The target surface covered by this binder is rich in lysine and arginine, with positively charged side chains projecting from both helices and loops. It belongs to a DUF4248 domain-containing protein from Porphyromonas, and the binder is a helical miniprotein of 94 residues.

The target sequence, which may be one domain of the full protein, is: MTQNQNTIQRQKAKYAVMTVKEVAVCYYPTYSPRYASQKFRRDIEEYPELKKALEAHGWQMNKRSFFPAHLDLLKQYLGAWDV

The starting binder is: NQEEIEQFEEELDQLDEILDDLPQEIQSEEIDRIINDILQADNLEMELREASGEEARRIIRRIRRVIRRIRRRLRRLILEQGSEELRRRHLPNL

Predicted complex (target, then binder):
Amino acid sequence: MTQNQNTIQRQKAKYAVMTVKEVAVCYYPTYSPRYASQKFRRDIEEYPELKKALEAHGWQMNKRSFFPAHLDLLKQYLGAWDV
Amino acid sequence: NQEEIEQFEEELDQLDEILDDLPQEIQSEEIDRIINDILQADNLEMELREASGEEARRIIRRIRRVIRRIRRRLRRLILEQGSEELRRRHLPNL
Repeated sequence: MTQNQNTIQRQKAKYAVMTVKEVAVCYYPTYSPRYASQKFRRDIEEYPELKKALEAHGWQMNKRSFFPAHLDLLKQYLGAWDV
Repeated sequence: NQEEIEQFEEELDQLDEILDDLPQEIQSEEIDRIINDILQADNLEMELREASGEEARRIIRRIRRVIRRIRRRLRRLILEQGSEELRRRHLPNL
């Protein structure tokens, strides 16, 4: 049981994580993925309250991915992309 | 400068796709450095759009240096930590 639960937890955590690029294309679906990512990172850089909140939860501008806590913050400050 | 920018965009797109293909267990510190390099290249590309003459040539050389560094770091990461499949898939393009 313990080994099966660890495997399920690993796969669940993997699916809960999104890359910066994956989130960016949700906010900017008409842009190429790289350009969407560039604009999205600039949006964060230009929004100090959001940037501080992300950093307080262990995120930095050069990170590839967001964990679920970061995704919640993004939805709070920028609005949900999946409404 | 537009032709150079288009070449850089295409190269960075290819490198970004390789980065996206890397499994999460690969070392996160080196990935952070690669992303820093990509962000540096992006900023230099913005500067290049506004530059001309000697300034533009200097920026072009810097972007090429940054792209070479990204390739080197990706190659090293894949050689040291990648699976045989990952090596076969990407090393020819690096």

All structures and effects on binding described here are computed, not measured at the bench.

At the start, the binder's first helix forms salt bridges from Glu9 and Asp13 to target Arg34, and from Asp16 and Asp20 to target Lys21. Its second helix lays Asp32, Ile35, Asn36 and Leu39 along the target loop running from Met61 to Arg64, while binder Asp42 and Glu45 also pair with Arg34. Each candidate makes one substitution in the incumbent, the best binder so far, and is compared with it.

The first candidate, Glu9Asn, replaces a first-helix glutamate that forms a salt bridge with target Arg34. It scores about level with the incumbent and is not kept. Asn9 makes a hydrogen bond to the same arginine, which suggests that a neutral polar group can stand in for the charge here.

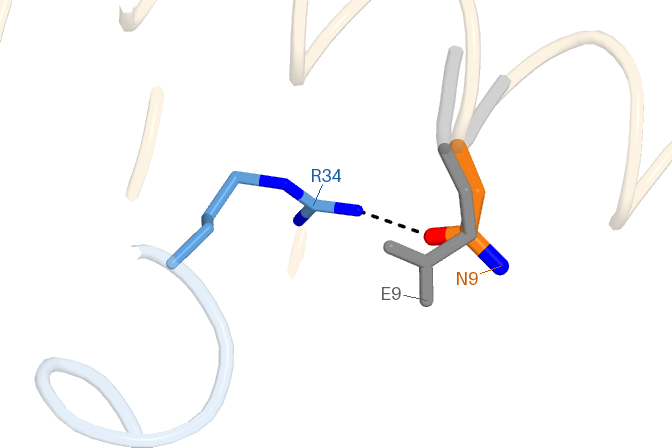
Glu9Asn is shown beside target Arg34, with the old side chain gray, the new one orange and target residues blue, as in all the close-ups. Dashes in these pictures mark polar contacts in a single prediction; the description keeps to bonds found in a majority of the models.

Asn36Gln lengthens a second-helix side chain that rests against target Asn62. Predicted binding is essentially unchanged, and Asn36 stays. Gln36 has no steady partner, and the binder shifts, gaining hydrogen bonds to target Tyr35 and Arg64 while losing other contacts with Lys21, Lys63 and Arg64. The gains and losses may roughly cancel.

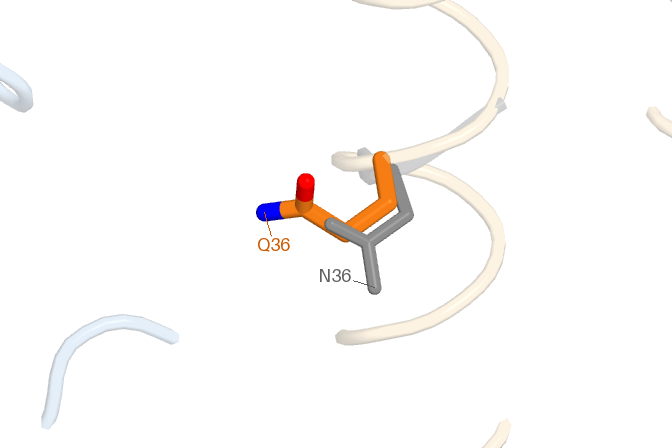
Asn36Gln is shown with the old binder laid onto the new pose and no target residue near enough to draw.

Ile35Asp puts a carboxylate on the second helix, where isoleucine lies against target Asn62 and Arg64. The substitution is predicted to improve binding, and this candidate becomes the incumbent. Asp35 still touches Asn62 and now forms a salt bridge with Arg64, plausibly a better match for a charged loop than a hydrocarbon offers. The pose also shifts: binder Asp13 gains a salt bridge to target Lys21, and binder Glu9 trades its bridge to Arg34 for simple packing. Some of the benefit may come from this resettling.

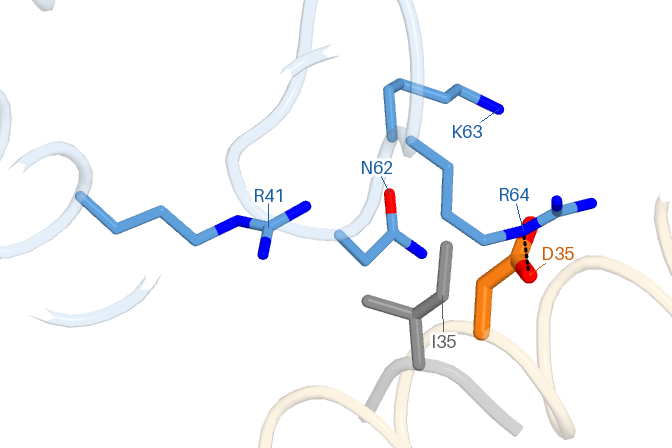
Ile35Asp is shown among target Arg41, Asn62, Lys63 and Arg64.

Glu9Leu places a hydrophobic side chain where the glutamate now leans on target Arg34. The candidate scores far below the incumbent and cannot be placed on the target with confidence, so there are no reliable new contacts to read. Since asparagine is tolerated in the starting design, the likelier problem is loss of polarity rather than loss of charge.

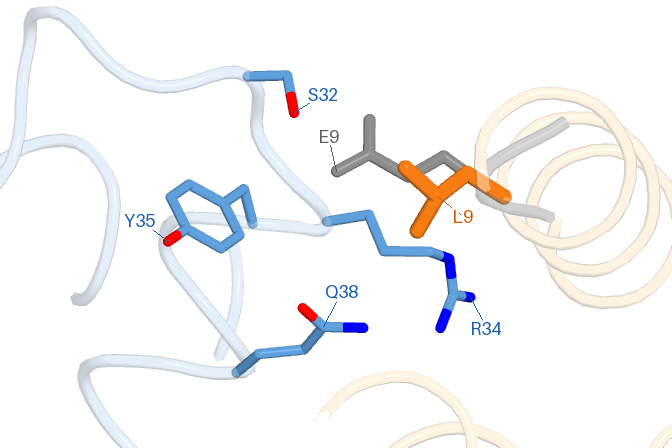
Glu9Leu appears with target Ser32, Arg34, Tyr35 and Gln38.

Arg49Tyr exchanges a second-helix arginine lying against target Tyr35 for an aromatic residue. The two designs are about equal by the score, so Arg49 remains. Tyr49 also meets Tyr35, and small adjustments occur elsewhere, with binder Asn43 taking over from Asp42 in hydrogen bonding to target Gln38. A ring can apparently do the arginine's packing job without a positive charge.

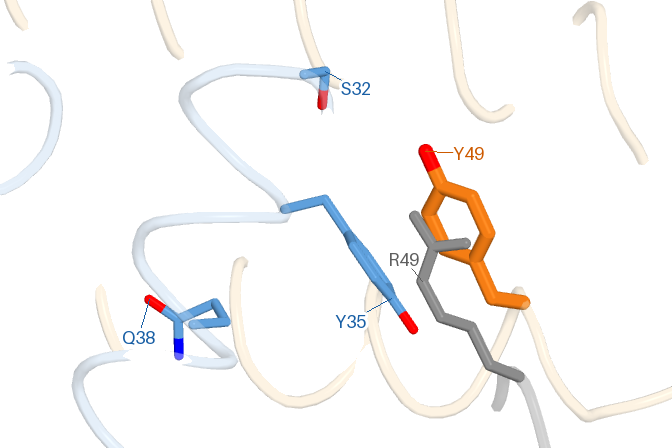
Arg49Tyr is drawn near target Ser32, Tyr35 and Gln38.

Asp42Ser shortens and neutralizes a second-helix residue that touches target Arg34 and Gln38, forming a salt bridge with the former and a hydrogen bond with the latter. This is expected to hurt binding severely, and Asp42 is retained. No dependable binding arrangement emerges. A small hydroxyl group probably cannot serve both partners as the carboxylate does.

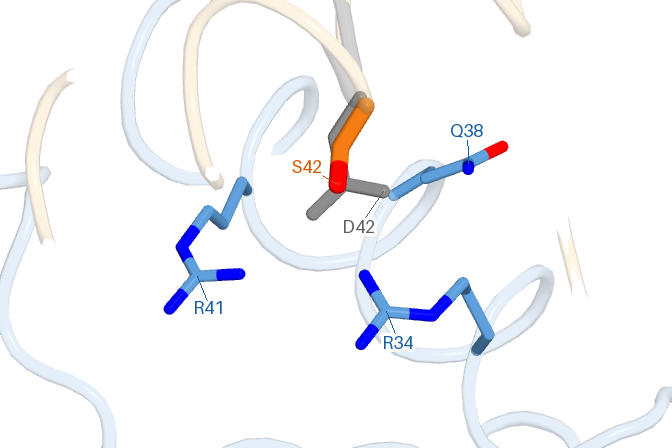
Asp42Ser is laid onto the earlier design's pose, with target Arg34, Gln38 and Arg41.

Met46His introduces a polar ring on the second helix, where methionine nestles against target Gln38 and Arg42. It is predicted to diminish binding greatly and is dropped. His46 keeps the contact with Arg42 but not with Gln38, and among other changes binder Asp13 loses its salt bridge to target Lys21. The rigid imidazole may fit this patch less well than a nonpolar chain.

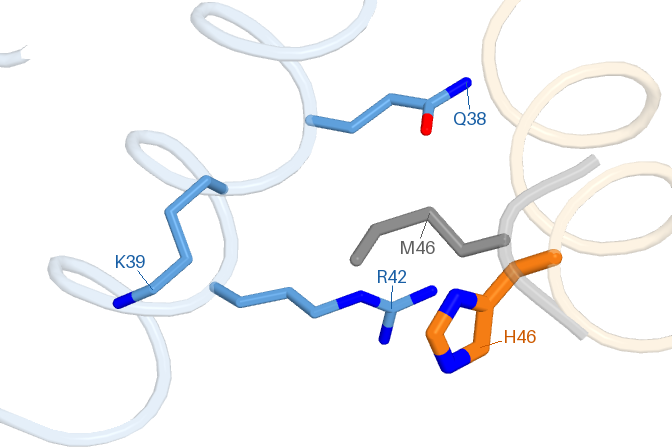
Met46His is shown with target Gln38, Lys39 and Arg42.

Asp13Lys reverses the charge of a first-helix residue that bridges to both Lys21 and Arg34 of the target. The candidate is far inferior by the score, leaving the incumbent in place. Lys13 only grazes Arg34, and both of its salt bridges are gone. New bridges from binder Glu9 to target Arg34 and from binder Asp16 to target Arg64 do not compensate. Losing the aspartate's pairing is the likely cost, perhaps compounded by repulsion between like charges.

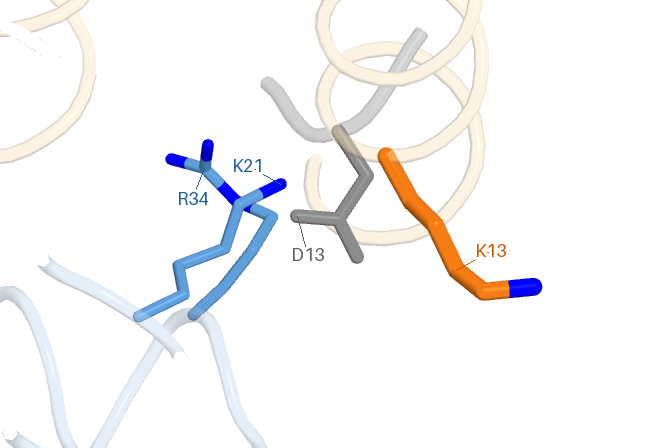
Asp13Lys is drawn with target Lys21 and Arg34.

One helical turn along, Asp16Leu removes another carboxylate paired with target Lys21 and Arg34. This is predicted to impair binding sharply, so Asp16 stays. The binder's position on the target becomes uncertain. Leucine offers neither charge nor hydrogen bonds from its side chain, and presumably leaves the two basic groups poorly satisfied.

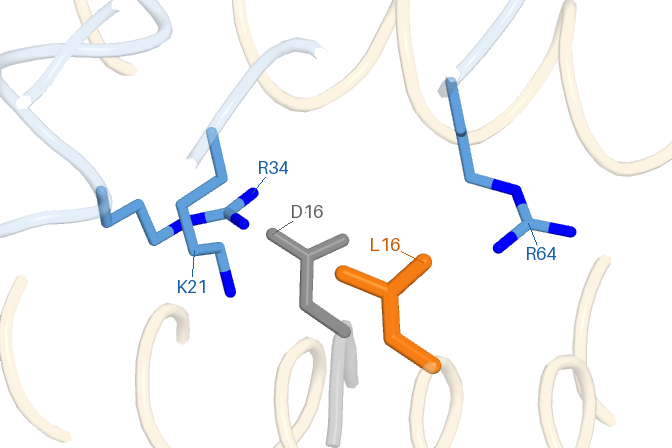
Asp16Leu appears beside target Lys21, Arg34 and Arg64.

Met46Leu gives the binder a branched hydrophobic residue in place of the methionine touching target Gln38 and Arg42. It scores above the incumbent and is carried forward alongside Asp35. Leu46 keeps the contact with Gln38 and lies against target Tyr35 instead of Arg42. Taken with the histidine result, this suggests that the site prefers a compact aliphatic group able to cover both the glutamine and the aromatic ring.

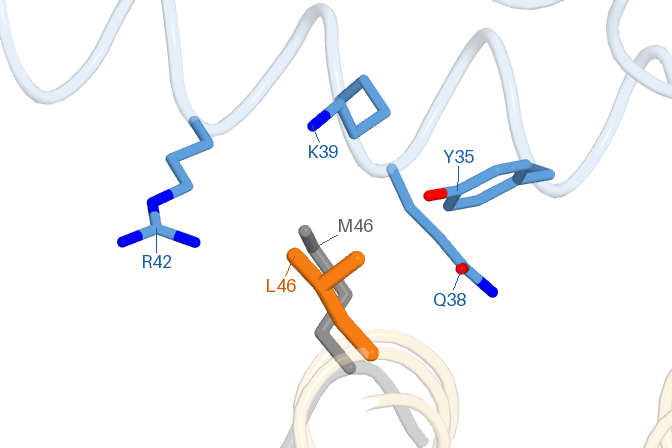
Met46Leu is shown among target Tyr35, Gln38, Lys39 and Arg42.

Asp42Trp sets a bulky indole where aspartate pairs with target Arg34 and hydrogen bonds to Gln38. The candidate scores far below the new incumbent and is discarded, with no trustworthy pose to inspect. Both a small and a large replacement fare badly here, which points to the missing carboxylate as the shared cause, though tryptophan may also crowd the site.

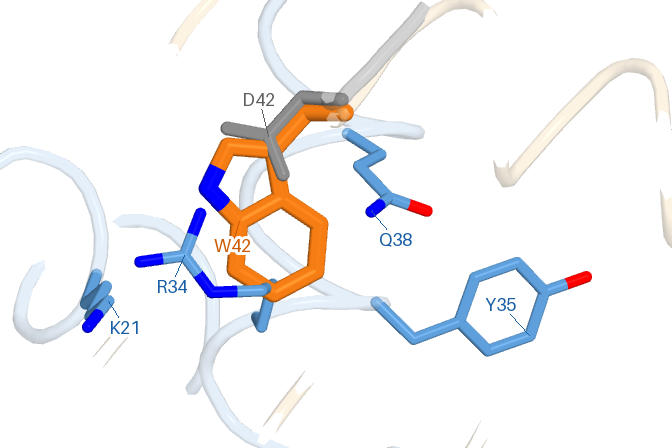
Asp42Trp is laid onto the earlier design's pose, with target Lys21, Arg34, Tyr35 and Gln38.

Asn36His alters a residue that, in this incumbent, both touches target Asn62 and hydrogen bonds to it. The substitution is expected to hurt binding, and Asn36 is kept. His36 makes the same kinds of contact with the same partner, so the contacts do not explain the decline.

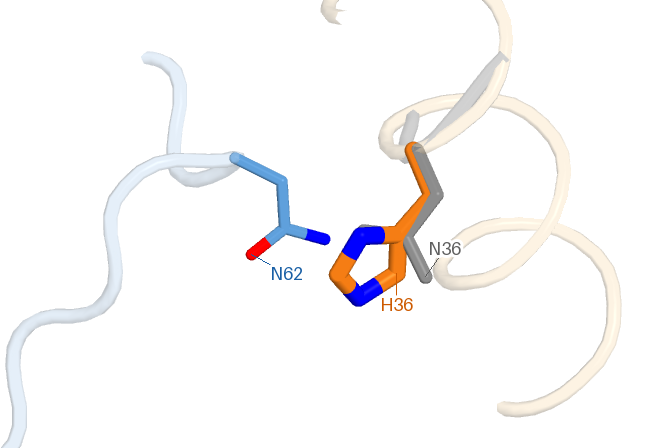
Asn36His is shown beside target Asn62, with the old binder laid onto the new pose.

Asp20Trp replaces a first-helix aspartate whose salt bridge is now with target Arg64. It is predicted to diminish binding steeply and is not adopted. The complex has no well-defined arrangement. Lost charge pairing and added bulk are both plausible causes, and this one substitution cannot separate them.

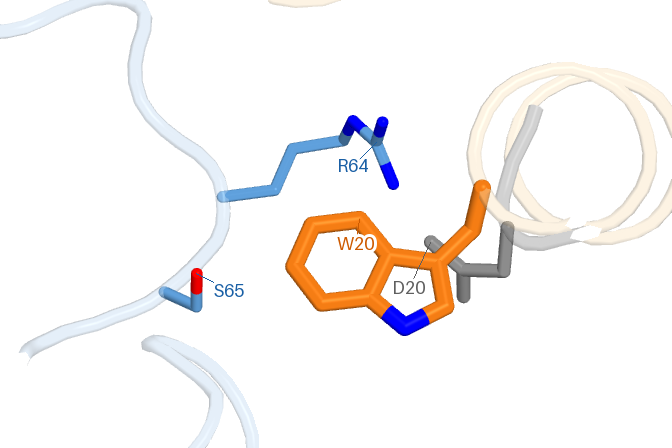
Asp20Trp is laid onto the earlier design's pose, near target Arg64 and Ser65.

Arg49Lys keeps the positive charge of the residue resting on target Tyr35 but changes its tip from a guanidinium group to an amine. By the score it is far inferior, and the arginine stays. The binder can no longer be docked with any assurance. Because tyrosine is tolerated here in an earlier incumbent, a broad, flat group against Tyr35 seems to matter more than charge.

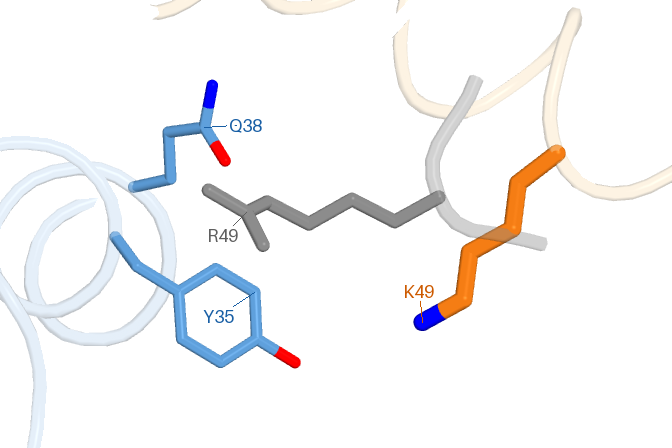
Arg49Lys is drawn with target Tyr35 and Gln38.

Asp13Glu adds one methylene to the acid that bridges target Lys21 and Arg34. This is predicted to impair binding heavily, so the incumbent stands. Glu13 touches Arg34 but forms neither salt bridge. The backbone hydrogen bond from binder Leu12 to Arg34 also disappears, as does the contact between binder Leu46 and target Tyr35. Negative charge alone appears insufficient: the carboxylate probably has to sit at the distance from the helix that aspartate provides.

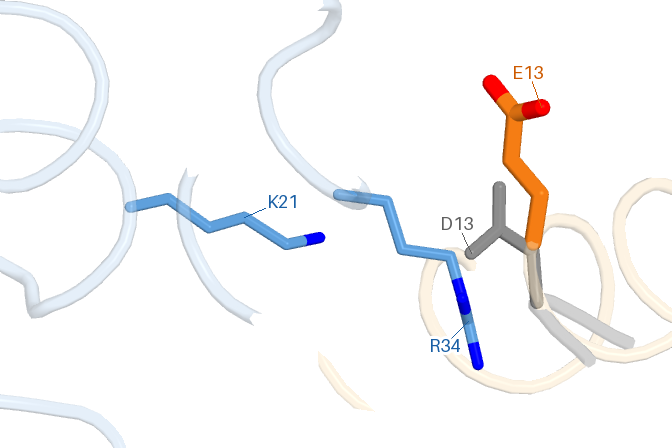
Asp13Glu appears with target Lys21 and Arg34.

Glu45Gln neutralizes a second-helix glutamate that pairs with target Arg34 in the starting design but now only hydrogen bonds to target Gln38. It is predicted to boost binding, and Gln45 joins Asp35 and Leu46 in the incumbent. The amide keeps the hydrogen bond to Gln38, so the contacts offer no clear reason for the gain. One possibility is that removing an unpaired charge eases repulsion from nearby binder acids such as Asp42.

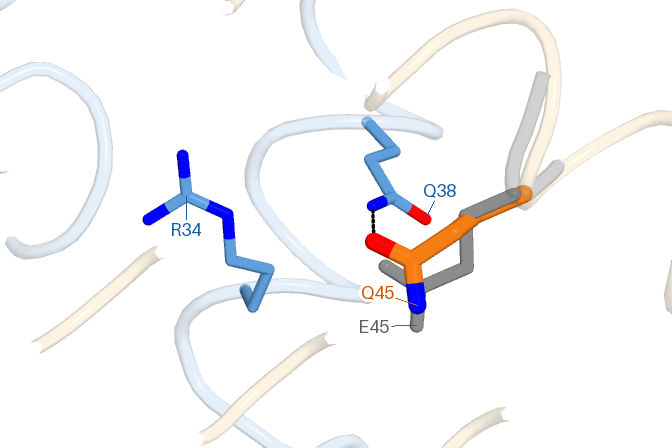
Glu45Gln is shown next to target Arg34 and Gln38.

Arg49Gln puts a shorter, neutral side chain in place of the arginine lying on target Tyr35. The candidate scores far below the incumbent and is set aside. Gln49 still touches Tyr35, so a lost contact does not account for the drop. Its small amide may cover the ring less fully than arginine or tyrosine, a reading that also fits lysine's lack of a broad, flat tip.

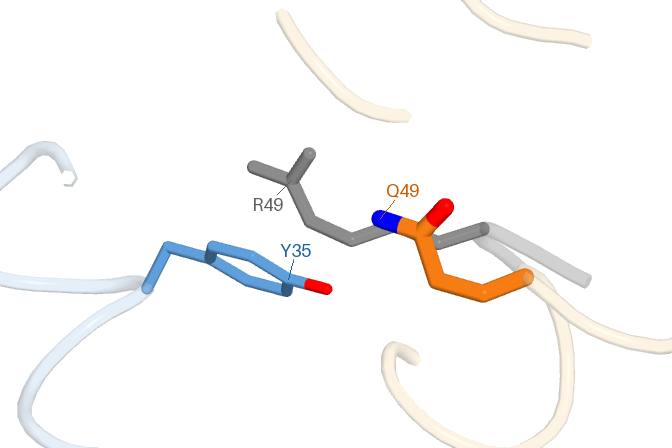
Arg49Gln is drawn beside target Tyr35.

Asp13Asn preserves the size of the aspartate paired with target Lys21 and Arg34 while removing its charge. This is expected to hurt binding badly, and Asp13 remains. The binder adopts a different pose, in which Asn13 hydrogen bonds to the backbone of target Asn62 and to Arg64, against which it also rests. With the lysine and glutamate results, this implies that position 13 needs both negative charge and short reach.

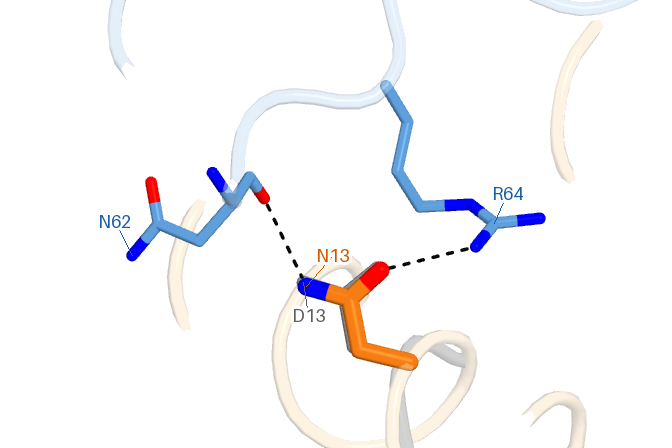
Asp13Asn is shown with target Asn62 and Arg64, with the old binder laid onto the new pose.

The best design overall carries Ile35Asp, Glu45Gln and Met46Leu, and it scores far above the starting binder, with a confidently predicted interface. Its sequence is: NQEEIEQFEEELDQLDEILDDLPQEIQSEEIDRIDNDILQADNLQLELREASGEEARRIIRRIRRVIRRIRRRLRRLILEQGSEELRRRHLPNL

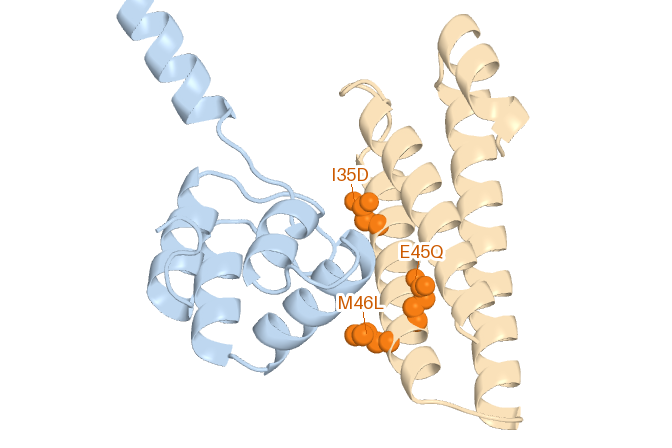
The whole final complex is shown with the target pale blue, the binder pale orange and the side chains that differ from the start as orange spheres.

Against this target, the predictions favor a binder that meets the basic side chains with precisely placed aspartates. Binder Asp13 and Asp16 share target Lys21 and Arg34, binder Asp42 joins Arg34 and Gln38, and binder Asp20 and Asp35 pair with Arg64 in the target loop. Around these charges, they favor leucine at binder position 46, against target Tyr35, Gln38 and Lys39, and a neutral glutamine at 45 to hydrogen bond with Gln38. Position 49 appears to need a large side chain with a flat end, arginine or tyrosine, against target Tyr35. Position 9 suits a polar residue, and neither alternative tried at 36 improves on asparagine beside target Asn62.

The predictions argue against replacing the aspartates at 13, 16, 20 and 42, and against leucine at 9, histidine at 36 or 46, and lysine or glutamine at 49. They also caution against treating residues of like charge as interchangeable: on this surface they favor an acid where it can reach a basic partner, with length and shape counting alongside charge.